User: The target is the bacterial Integron gene cassette protein.

Target sequence: MKLLDEKLISRFRQIGEQIHTKNPLILAKFYAPWNDWEWLVSEYYPEANAFYGYVIKDGRWRWSYFSLPETVGWLQIERDTQFNECFFDI

Starting binder sequence: SLERKRAIVYEVLDNLGELASAYADAHPSDAEGVKEQLREVISEAKAALSTRDPNEVQQEAIQRLRNVLRAAQ

Folding the sequences together gives this model.
Amino acid sequence: MKLLDEKLISRFRQIGEQIHTKNPLILAKFYAPWNDWEWLVSEYYPEANAFYGYVIKDGRWRWSYFSLPETVGWLQIERDTQFNECFFDI
Amino acid sequence: SLERKRAIVYEVLDNLGELASAYADAHPSDAEGVKEQLREVISEAKAALSTRDPNEVQQEAIQRLRNVLRAAQ
């Protein structure tokens, strides 16, 4: 399963930076099927091979930078292929 | 800027360490010291950020974490 395809990359590029936006657009959702961790992804920084998003793990939530795609695919992180873009409103 | 990239990768490394440690917890093995080894990989990577290219540090750390987890099998 590819976590990052050309369509998603193009979408991140179109939207650009959102770190100063109160209700940013969430473009993708990743999750770990072996626990309760989820990532709601708003930005992609290819220069640092990093995403920025809202990370939900073990009942804790915070915005942070992370690297999930093909570089850590051996940790069995999946992309929710039925996720549709939506504005963050929590 | 290089300062911003270092700050981003520093936080990426924190999250990688937590993720790898959580993976080890969810996939138990009889190997001891796995979580200490994972922490050491991350600690060394963070220290290297001050002098090395952040992308190289990140990629090396990812491979070292993988090696630790595979050896624990």
């Amino acid at each position: 399963m590819k976590l990052l395809d050309e369509k998603l990359i193009s979408r991140f590029r179109q939207i650009g930076e959102q770190i100063h936006t109160k209700n940013p657009l969430i473009l993708a959702k990743f999750y770990a099927p072996w626990n309760d961790w989820e990532w709601l992804v708003s930005e992609y920084y290819p220069e640092a091979n990093a995403f920025y998003g809202y990370v939900i793990k073990d009942g804790r939530w915070r915005w942070s930078y992370f690297s999930l795609p093909e570089t850590v695919g051996w940790l069995q992180i999946e992309r929710d292929t039925q996720f549709n873009e939506c504005f963050f409103d929590i | 800027s290089l300062e911003r990239k270092r700050a981003i990768v520093y936080e990426v490394l924190d999250n990688l360490g937590e993720l790898a440690s959580a993976y080890a917890d969810a996939h138990p093995s009889d190997a001891e010291g796995v979580k200490e080894q994972l922490r050491e990989v991350i600690s060394e990577a963070k220290a290297a950020l001050s002098t090395r290219d952040p992308n190289e540090v990140q990629q090396e750390a990812i491979q070292r974490l993988r090696n630790v987890l595979r050896a624990a099998q």

Reply: All structures and binding effects discussed here are predicted by computation rather than measured in a laboratory.

User: Is p.Ile8Asn likely to be harmful to binding?

Reply: No, it is predicted to be neutral. Binder residue 8, in the loop before the first helix, rests against target Tyr65 as either isoleucine or asparagine, so that contact apparently does not require a hydrophobic side chain. The starting design remains the incumbent.

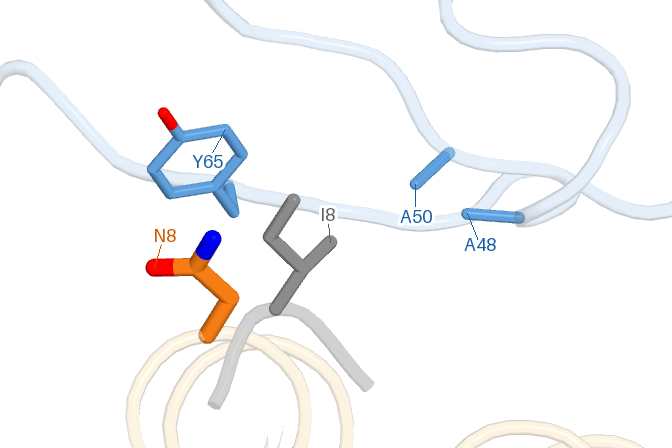
Close-up of p.Ile8Asn near target Ala48, Ala50 and Tyr65, with the old side chain gray, the new one orange and target residues blue. Only one of the repeated predictions is pictured each time, with dashes for its possible hydrogen bonds; a bond that most other predictions lack is treated as absent in the text.

User: Does p.Leu19Val + p.Ala22Arg + p.Gln58Thr improve binding?

Reply: No, the prediction is a regression. In the binder's first helix, Leu19 reaches target Trp34, Trp37, Trp39, Leu75 and Ile77, whereas the shorter valine reaches only Trp37. Binder Arg22 keeps the alanine's tryptophan contacts, but Thr58, in the third helix, loses the hydrogen bond to target Ala48's backbone. Either loss could contribute, and the incumbent stays.

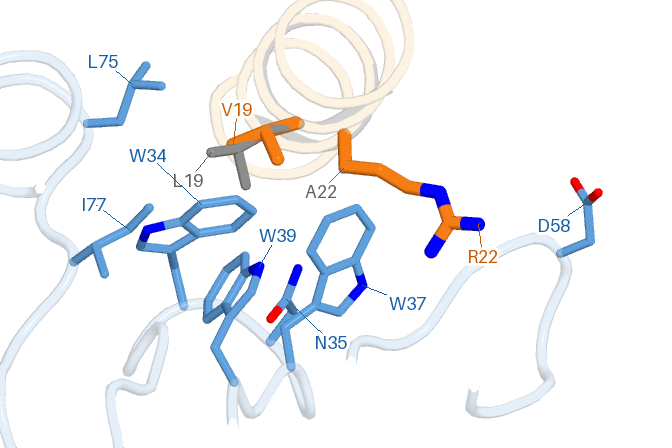
Close-up of p.Leu19Val and p.Ala22Arg with target Trp34, Trp37, Trp39, Leu75 and Ile77.

User: Would p.Tyr23Phe + p.Gln59Asp be a step backward?

Reply: Yes, predicted binding worsens sharply, and the candidate has no reliable docked position. In the incumbent, Tyr23 of the first helix lies against target Trp34, Leu75 and Gln76, while Gln59 of the third has no lasting contact. Losing the tyrosine hydroxyl may matter, but the pair cannot be separated here. Neither is kept.

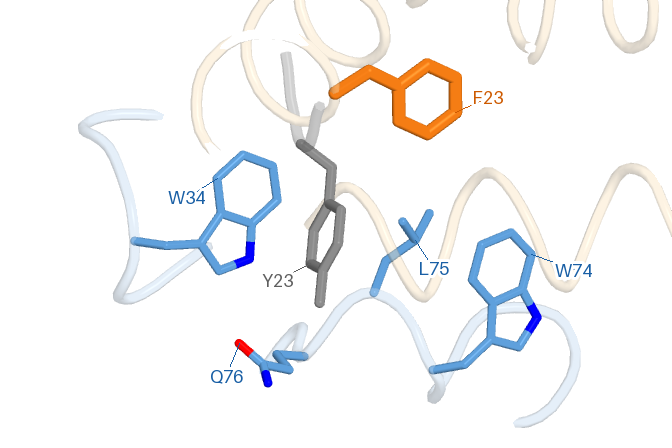
Close-up of p.Tyr23Phe, overlaid on the earlier design's pose, with target Trp34, Trp74, Leu75 and Gln76.

User: State whether p.Ala26Arg is favourable or unfavourable.

Reply: Neither; it looks neutral in the model. At the end of the binder's first helix, arginine keeps the alanine's contact with target Trp34 and adds a hydrogen bond to target Gln76. Binder His27 loses touch with Trp34, however, which may offset the gain. The incumbent stands.

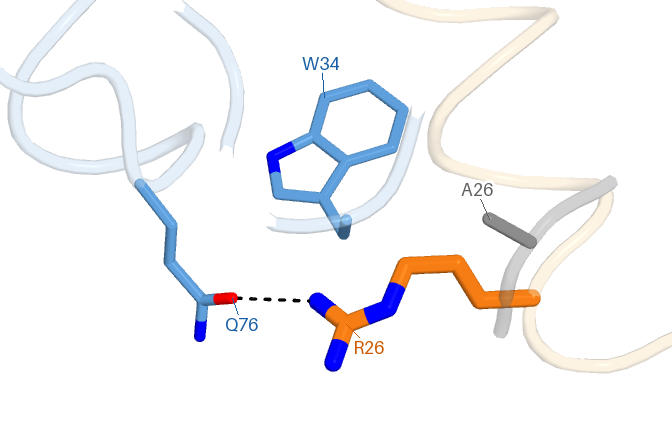
Close-up of p.Ala26Arg with target Trp34 and Gln76.

User: Is p.Arg4Glu + p.Asn15Gln + p.Glu18Met likely to do harm?

Reply: No, the expected effect is neutral. Binder residue 4 loses its salt bridge to target Glu17. Binder Gln15 keeps the asparagine's hydrogen bond to target Ser64 but not those to Lys57 and the Tyr65 backbone. Binder Met18 merely leans on target Lys57, where glutamate paired with Lys57 and Arg62. New hydrogen bonds from binder Glu11 to target Ser64 and binder Gln58 to target Asn49 may compensate. Nothing is carried forward.

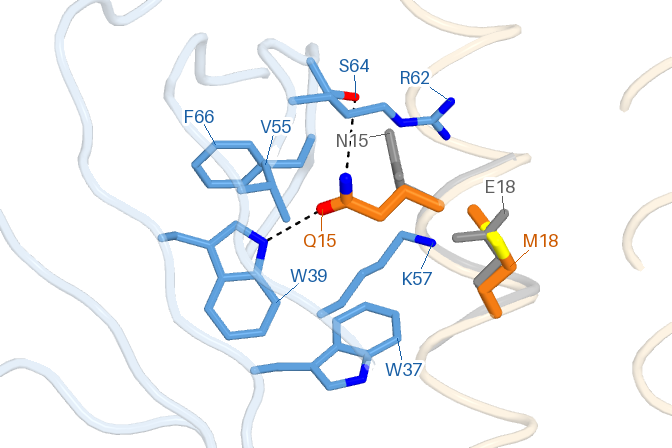
Close-up of p.Asn15Gln and p.Glu18Met with target Lys57, Arg62, Ser64 and Phe66.

User: Does p.Ile8Asn + p.Leu19Asp represent an improvement?

Reply: Yes, a predicted improvement, and it becomes the incumbent. Binder Asp19 gives up the leucine's tryptophan contacts, forms a salt bridge with target Lys57 and touches target Thr71 and Leu75. Binder Asn8 still meets target Tyr65, whose backbone gains a hydrogen bond from binder Glu11. Since p.Ile8Asn alone is neutral, the aspartate probably drives the gain by answering a positive charge beside the hydrophobic patch.

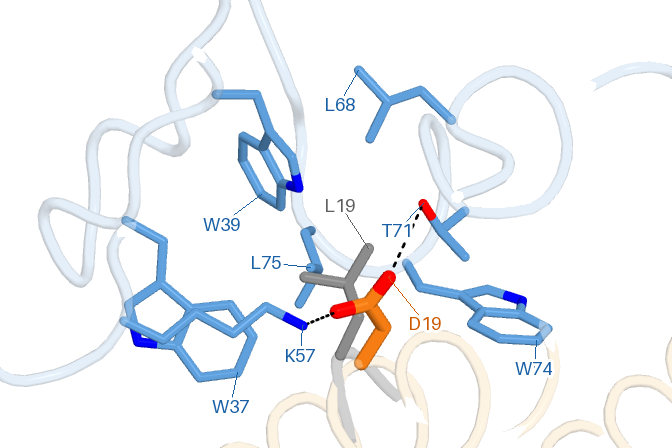
Close-up of p.Leu19Asp with target Trp37, Trp39, Lys57, Thr71 and Leu75.

User: Would p.Asp19Asn set this binder back?

Reply: Yes, by a large predicted margin, so Asp19 stays. Asparagine is nearly the same shape but uncharged: the salt bridge to target Lys57 becomes a hydrogen bond, and contacts with target Thr71 and Leu75 disappear. It seems to offer neither aspartate's charge pairing nor leucine's hydrophobic coverage.

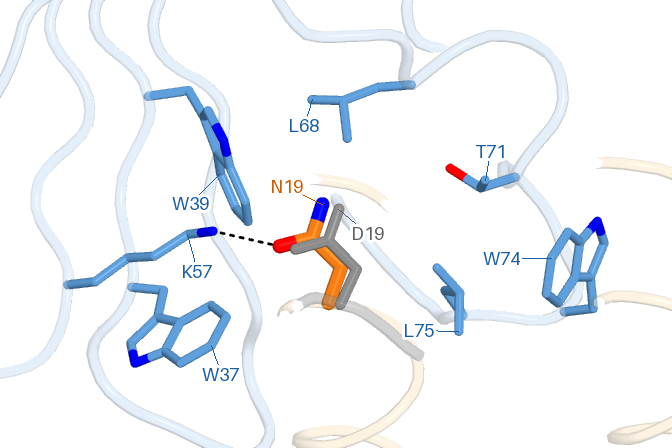
Close-up of p.Asp19Asn with target Lys57, Thr71 and Leu75.

User: Is p.Ala26Val favourable or unfavourable?

Reply: Neither, according to the prediction. Valine sits against target Trp34 just as alanine does. Binder Ala22 regains contact with that tryptophan while binder Asp19 slips away from target Thr71 and Leu75, so the extra bulk appears only to redistribute contacts. The incumbent keeps Ala26.

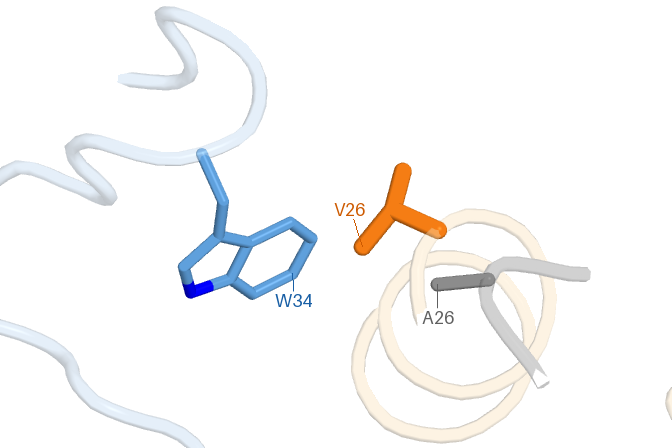
Close-up of p.Ala26Val with target Trp34.

User: Is p.Asp19Glu likely to be harmful?

Reply: No, it is computed to be neutral. Glutamate preserves the salt bridge to target Lys57, and its longer chain lies against target Trp37 and Trp39 instead of Thr71 and Leu75. Together with the asparagine result, this suggests that charge matters more than exact length. The incumbent retains Asp19.

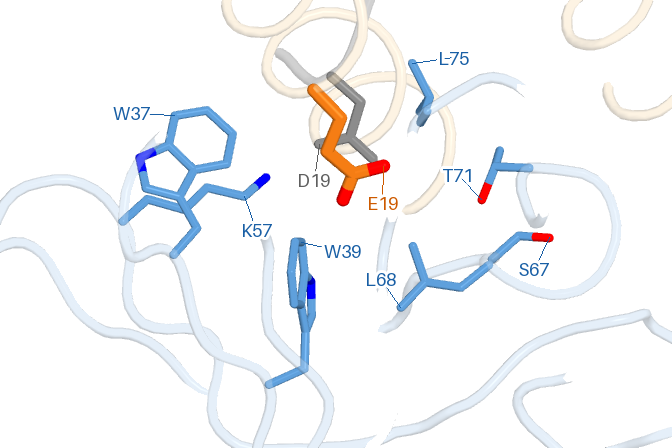
Close-up of p.Asp19Glu with target Trp37, Trp39, Lys57, Thr71 and Leu75.

User: Is p.Asn15Ile + p.Ala20Phe + p.Ile62Ser an improvement?

Reply: No, a severe predicted regression, with no dependable model of the complex. The incumbent's Asn15 hydrogen-bonds to target Lys57, Arg62, Ser64 and the Tyr65 backbone, which an isoleucine side chain cannot do. Phenylalanine may crowd the spot where binder Ala20 meets target Trp74, and serine shrinks binder Ile62, which touches target Glu70. Any of these could be responsible, and all are dropped.

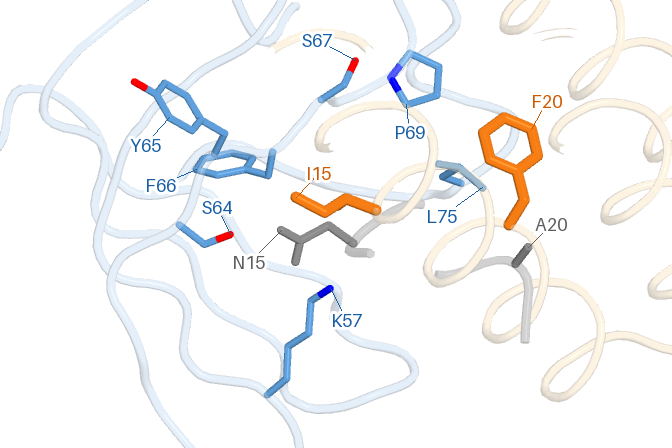
Close-up of p.Asn15Ile and p.Ala20Phe with target Lys57, Ser64, Tyr65, Phe66 and Leu75.

User: Would p.Asp19Leu + p.Gln58Arg be a step backward?

Reply: Yes, modelled binding worsens, and the incumbent holds. Binder Leu19 recovers the contacts with target Trp34, Trp37 and Trp39 but forfeits the Lys57 salt bridge. Binder Arg58 bonds to target Ala48's backbone and pairs with target Glu70, while binder Arg66 loses its own pairing with Glu70. The decline fits a preference for an acid at binder position 19, though Arg58 may share the blame.

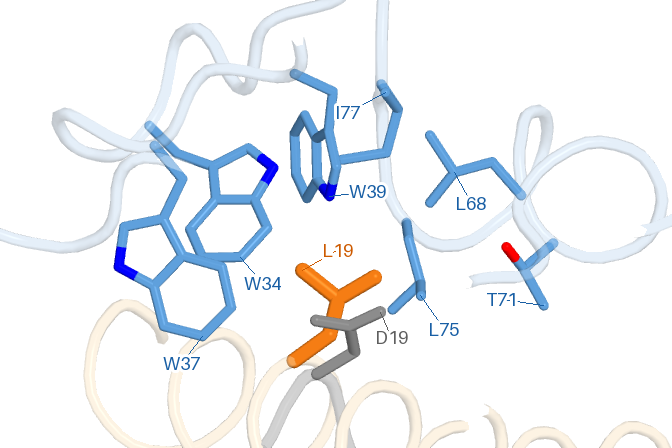
Close-up of p.Asp19Leu with target Trp34, Trp37, Trp39 and Leu75.

User: State whether p.Glu11Lys + p.Leu16Lys is favourable or unfavourable.

Reply: Strongly unfavourable in the prediction, which finds no convincing binding arrangement. In the incumbent's first helix, Glu11 lies along target Ser64 and Tyr65 and bonds to the Tyr65 backbone, while Leu16 only grazes target Ser67, Thr71 and Trp74. The lysines add positive charge to a helix facing target Lys57 and Arg62, so repulsion is plausible. Both are discarded.

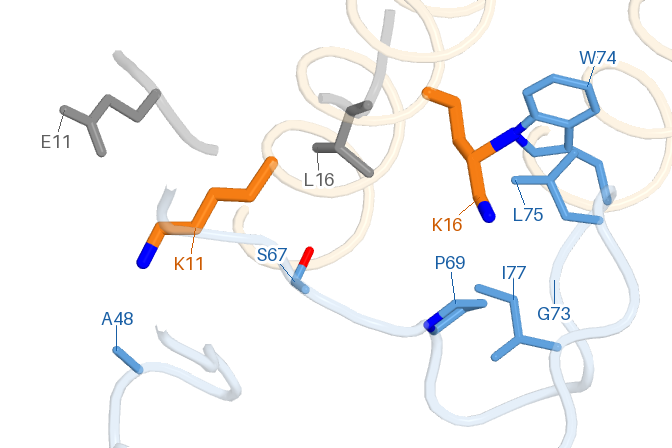
Close-up of p.Leu16Lys and p.Glu11Lys with target Ala48, Ser67, Pro69, Trp74 and Leu75.

User: Is p.Val9Arg likely to hurt binding?

Reply: No, it is predicted to be beneficial and joins the incumbent. Val9, at the start of the binder's first helix, has no persistent target contact, but the longer arginine reaches target Ala48. Binder Asn55 and Gln58 also regain hydrogen bonds to the backbone of target Glu47 and Ala48, suggesting that arginine steadies this edge of the interface.

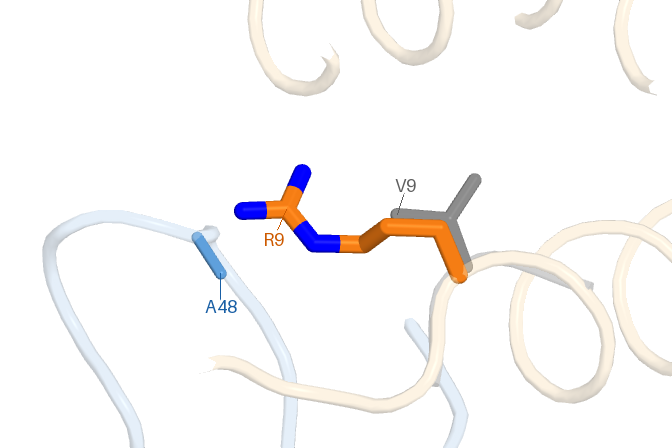
Close-up of p.Val9Arg with target Ala48.

User: Does p.Arg6Lys + p.Ala26Val + p.Gln59Asp improve matters?

Reply: No; predicted binding is neither better nor worse. Binder Lys6, in the opening loop, just brushes target Ala48, Val26 keeps the contact with target Trp34, and Asp59 stays clear of the target. Binder Arg66 regains its salt bridge to target Glu70 without evident benefit. The incumbent is unchanged.

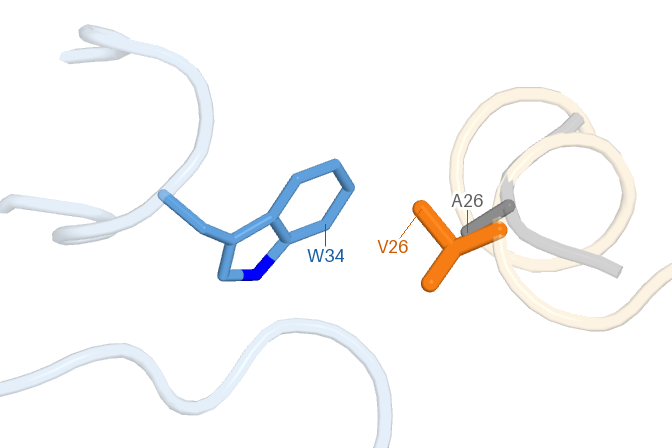
Close-up of p.Ala26Val with target Trp34.

User: Would p.Glu11Gln + p.Val12Phe + p.Leu16Met be a step backward?

Reply: Yes, a long one in the prediction, and the candidate cannot be placed on the target with confidence. The incumbent's Val12 sits against target Tyr65 and Phe66, close enough for a backbone-to-backbone hydrogen bond with Tyr65, so phenylalanine may not fit. Binder residue 11 also loses its charge, and methionine replaces the lightly engaged Leu16. The cause is unresolved, and none is adopted.

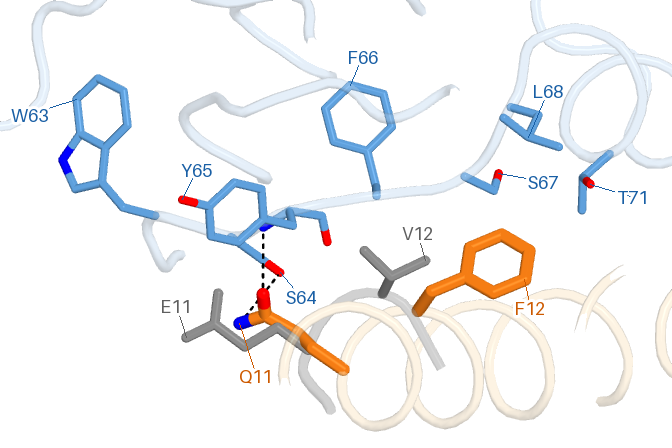
Close-up of p.Val12Phe and p.Glu11Gln with target Ser64, Tyr65, Phe66 and Ser67.

User: Is p.Arg6Lys + p.Val34Thr + p.Gln59Asp favourable or unfavourable?

Reply: Favourable, as modelled, and this candidate becomes the incumbent. None of these positions holds a steady target contact before or after, although binder Leu16 now meets target Pro69 and binder Arg66 meets target Trp74. Lys6 and Asp59 are neutral alongside Val26, which hints at Thr34 in the binder's second helix, but it is never tested alone. Direct contacts do not explain this gain.

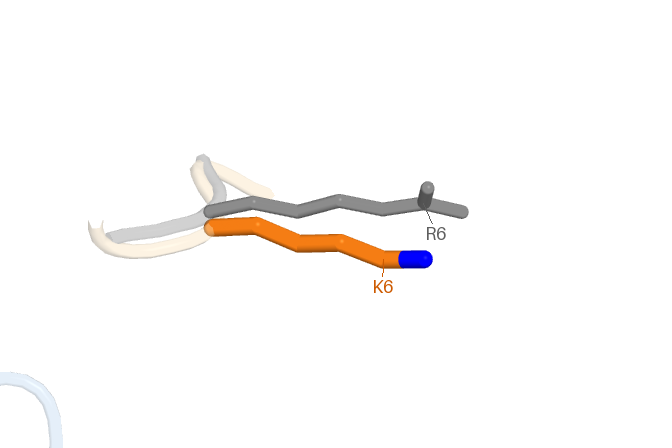
Close-up of p.Arg6Lys, with no target residue near enough to be drawn.

User: Is p.Asn8Lys + p.Gln58Asn + p.Arg66Pro likely to be harmful?

Reply: Yes, it is expected to be very harmful. Binder Lys8 and Pro66 still touch target Tyr65 and Trp74 respectively, but the shorter Asn58 loses the hydrogen bond to target Ala48's backbone, and binder Glu18 loses its salt bridge to target Arg62. Proline may also distort the binder's third helix. No single substitution can be blamed, and the incumbent stays.

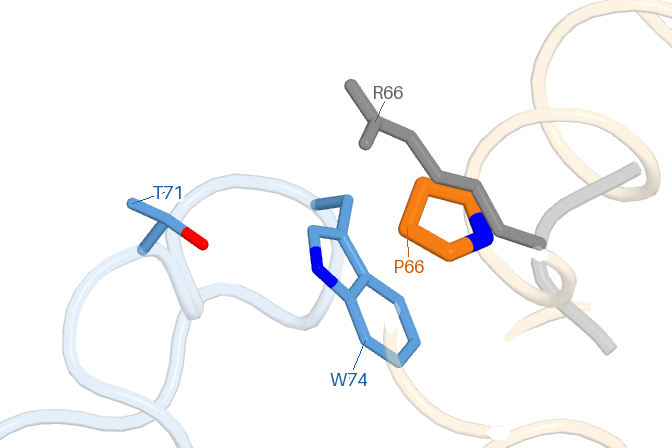
Close-up of p.Arg66Pro with target Thr71 and Trp74.

User: Does p.Glu11Leu represent an improvement?

Reply: No, a large predicted regression, so Glu11 stays. Leucine still lies against target Tyr65 but loses the hydrogen bond to its backbone and the contact with target Ser64. Binder Leu16 and Ile62 also part from target Pro69. The glutamate probably helps position the helix along the target strand in a way hydrophobic contact cannot replace.

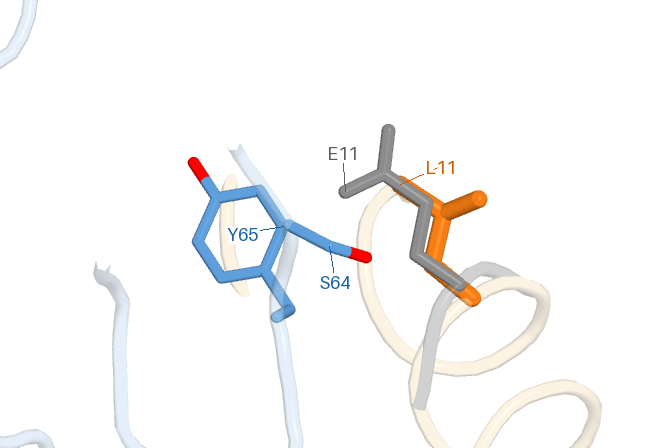
Close-up of p.Glu11Leu with target Ser64 and Tyr65.

User: Which design is best overall?

Reply: The incumbent carrying p.Arg6Lys + p.Ile8Asn + p.Val9Arg + p.Leu19Asp + p.Val34Thr + p.Gln59Asp. It is predicted to bind far better than the starting design, with a confidently modelled interface.

Its sequence is: SLERKKANRYEVLDNLGEDASAYADAHPSDAEGTKEQLREVISEAKAALSTRDPNEVQDEAIQRLRNVLRAAQ

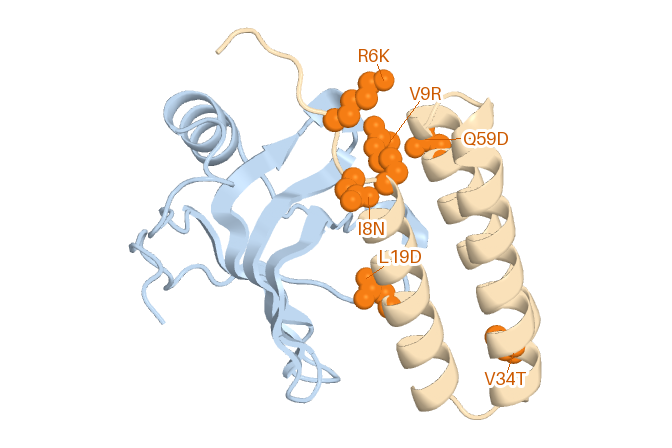
The whole final complex, with the target pale blue, the binder pale orange and side chains that differ from the start as orange spheres.

User: What does this target want from a binder?

Reply: The predictions favour a helix that lays polar side chains along the target strand at Ser64 to Phe66 and answers target Lys57 with negative charge. The clearest preferences are glutamate at binder position 11 and either aspartate or glutamate at 19. Binder Val12 fits closely against that strand, and Asn15 and Glu18 extend the polar network, although glutamine and methionine at 15 and 18 are tolerated in one combination.

At one edge, the models favour arginine at binder position 9 beside target Ala48, with binder Asn55 and Gln58 bonding to the nearby target backbone. At the other, binder Ala22, Tyr23, Arg66 and Leu69 cover the target's tryptophans. Binder positions 8 and 26 accept some variety.

The predictions argue against asparagine at binder position 19 and leucine at 11. With less certainty, because these changes come in combinations, they also disfavour lysine at 11 or 16, bulky rings at 12 or 20, isoleucine at 15, phenylalanine at 23, shorter side chains at 58 and proline in the third helix.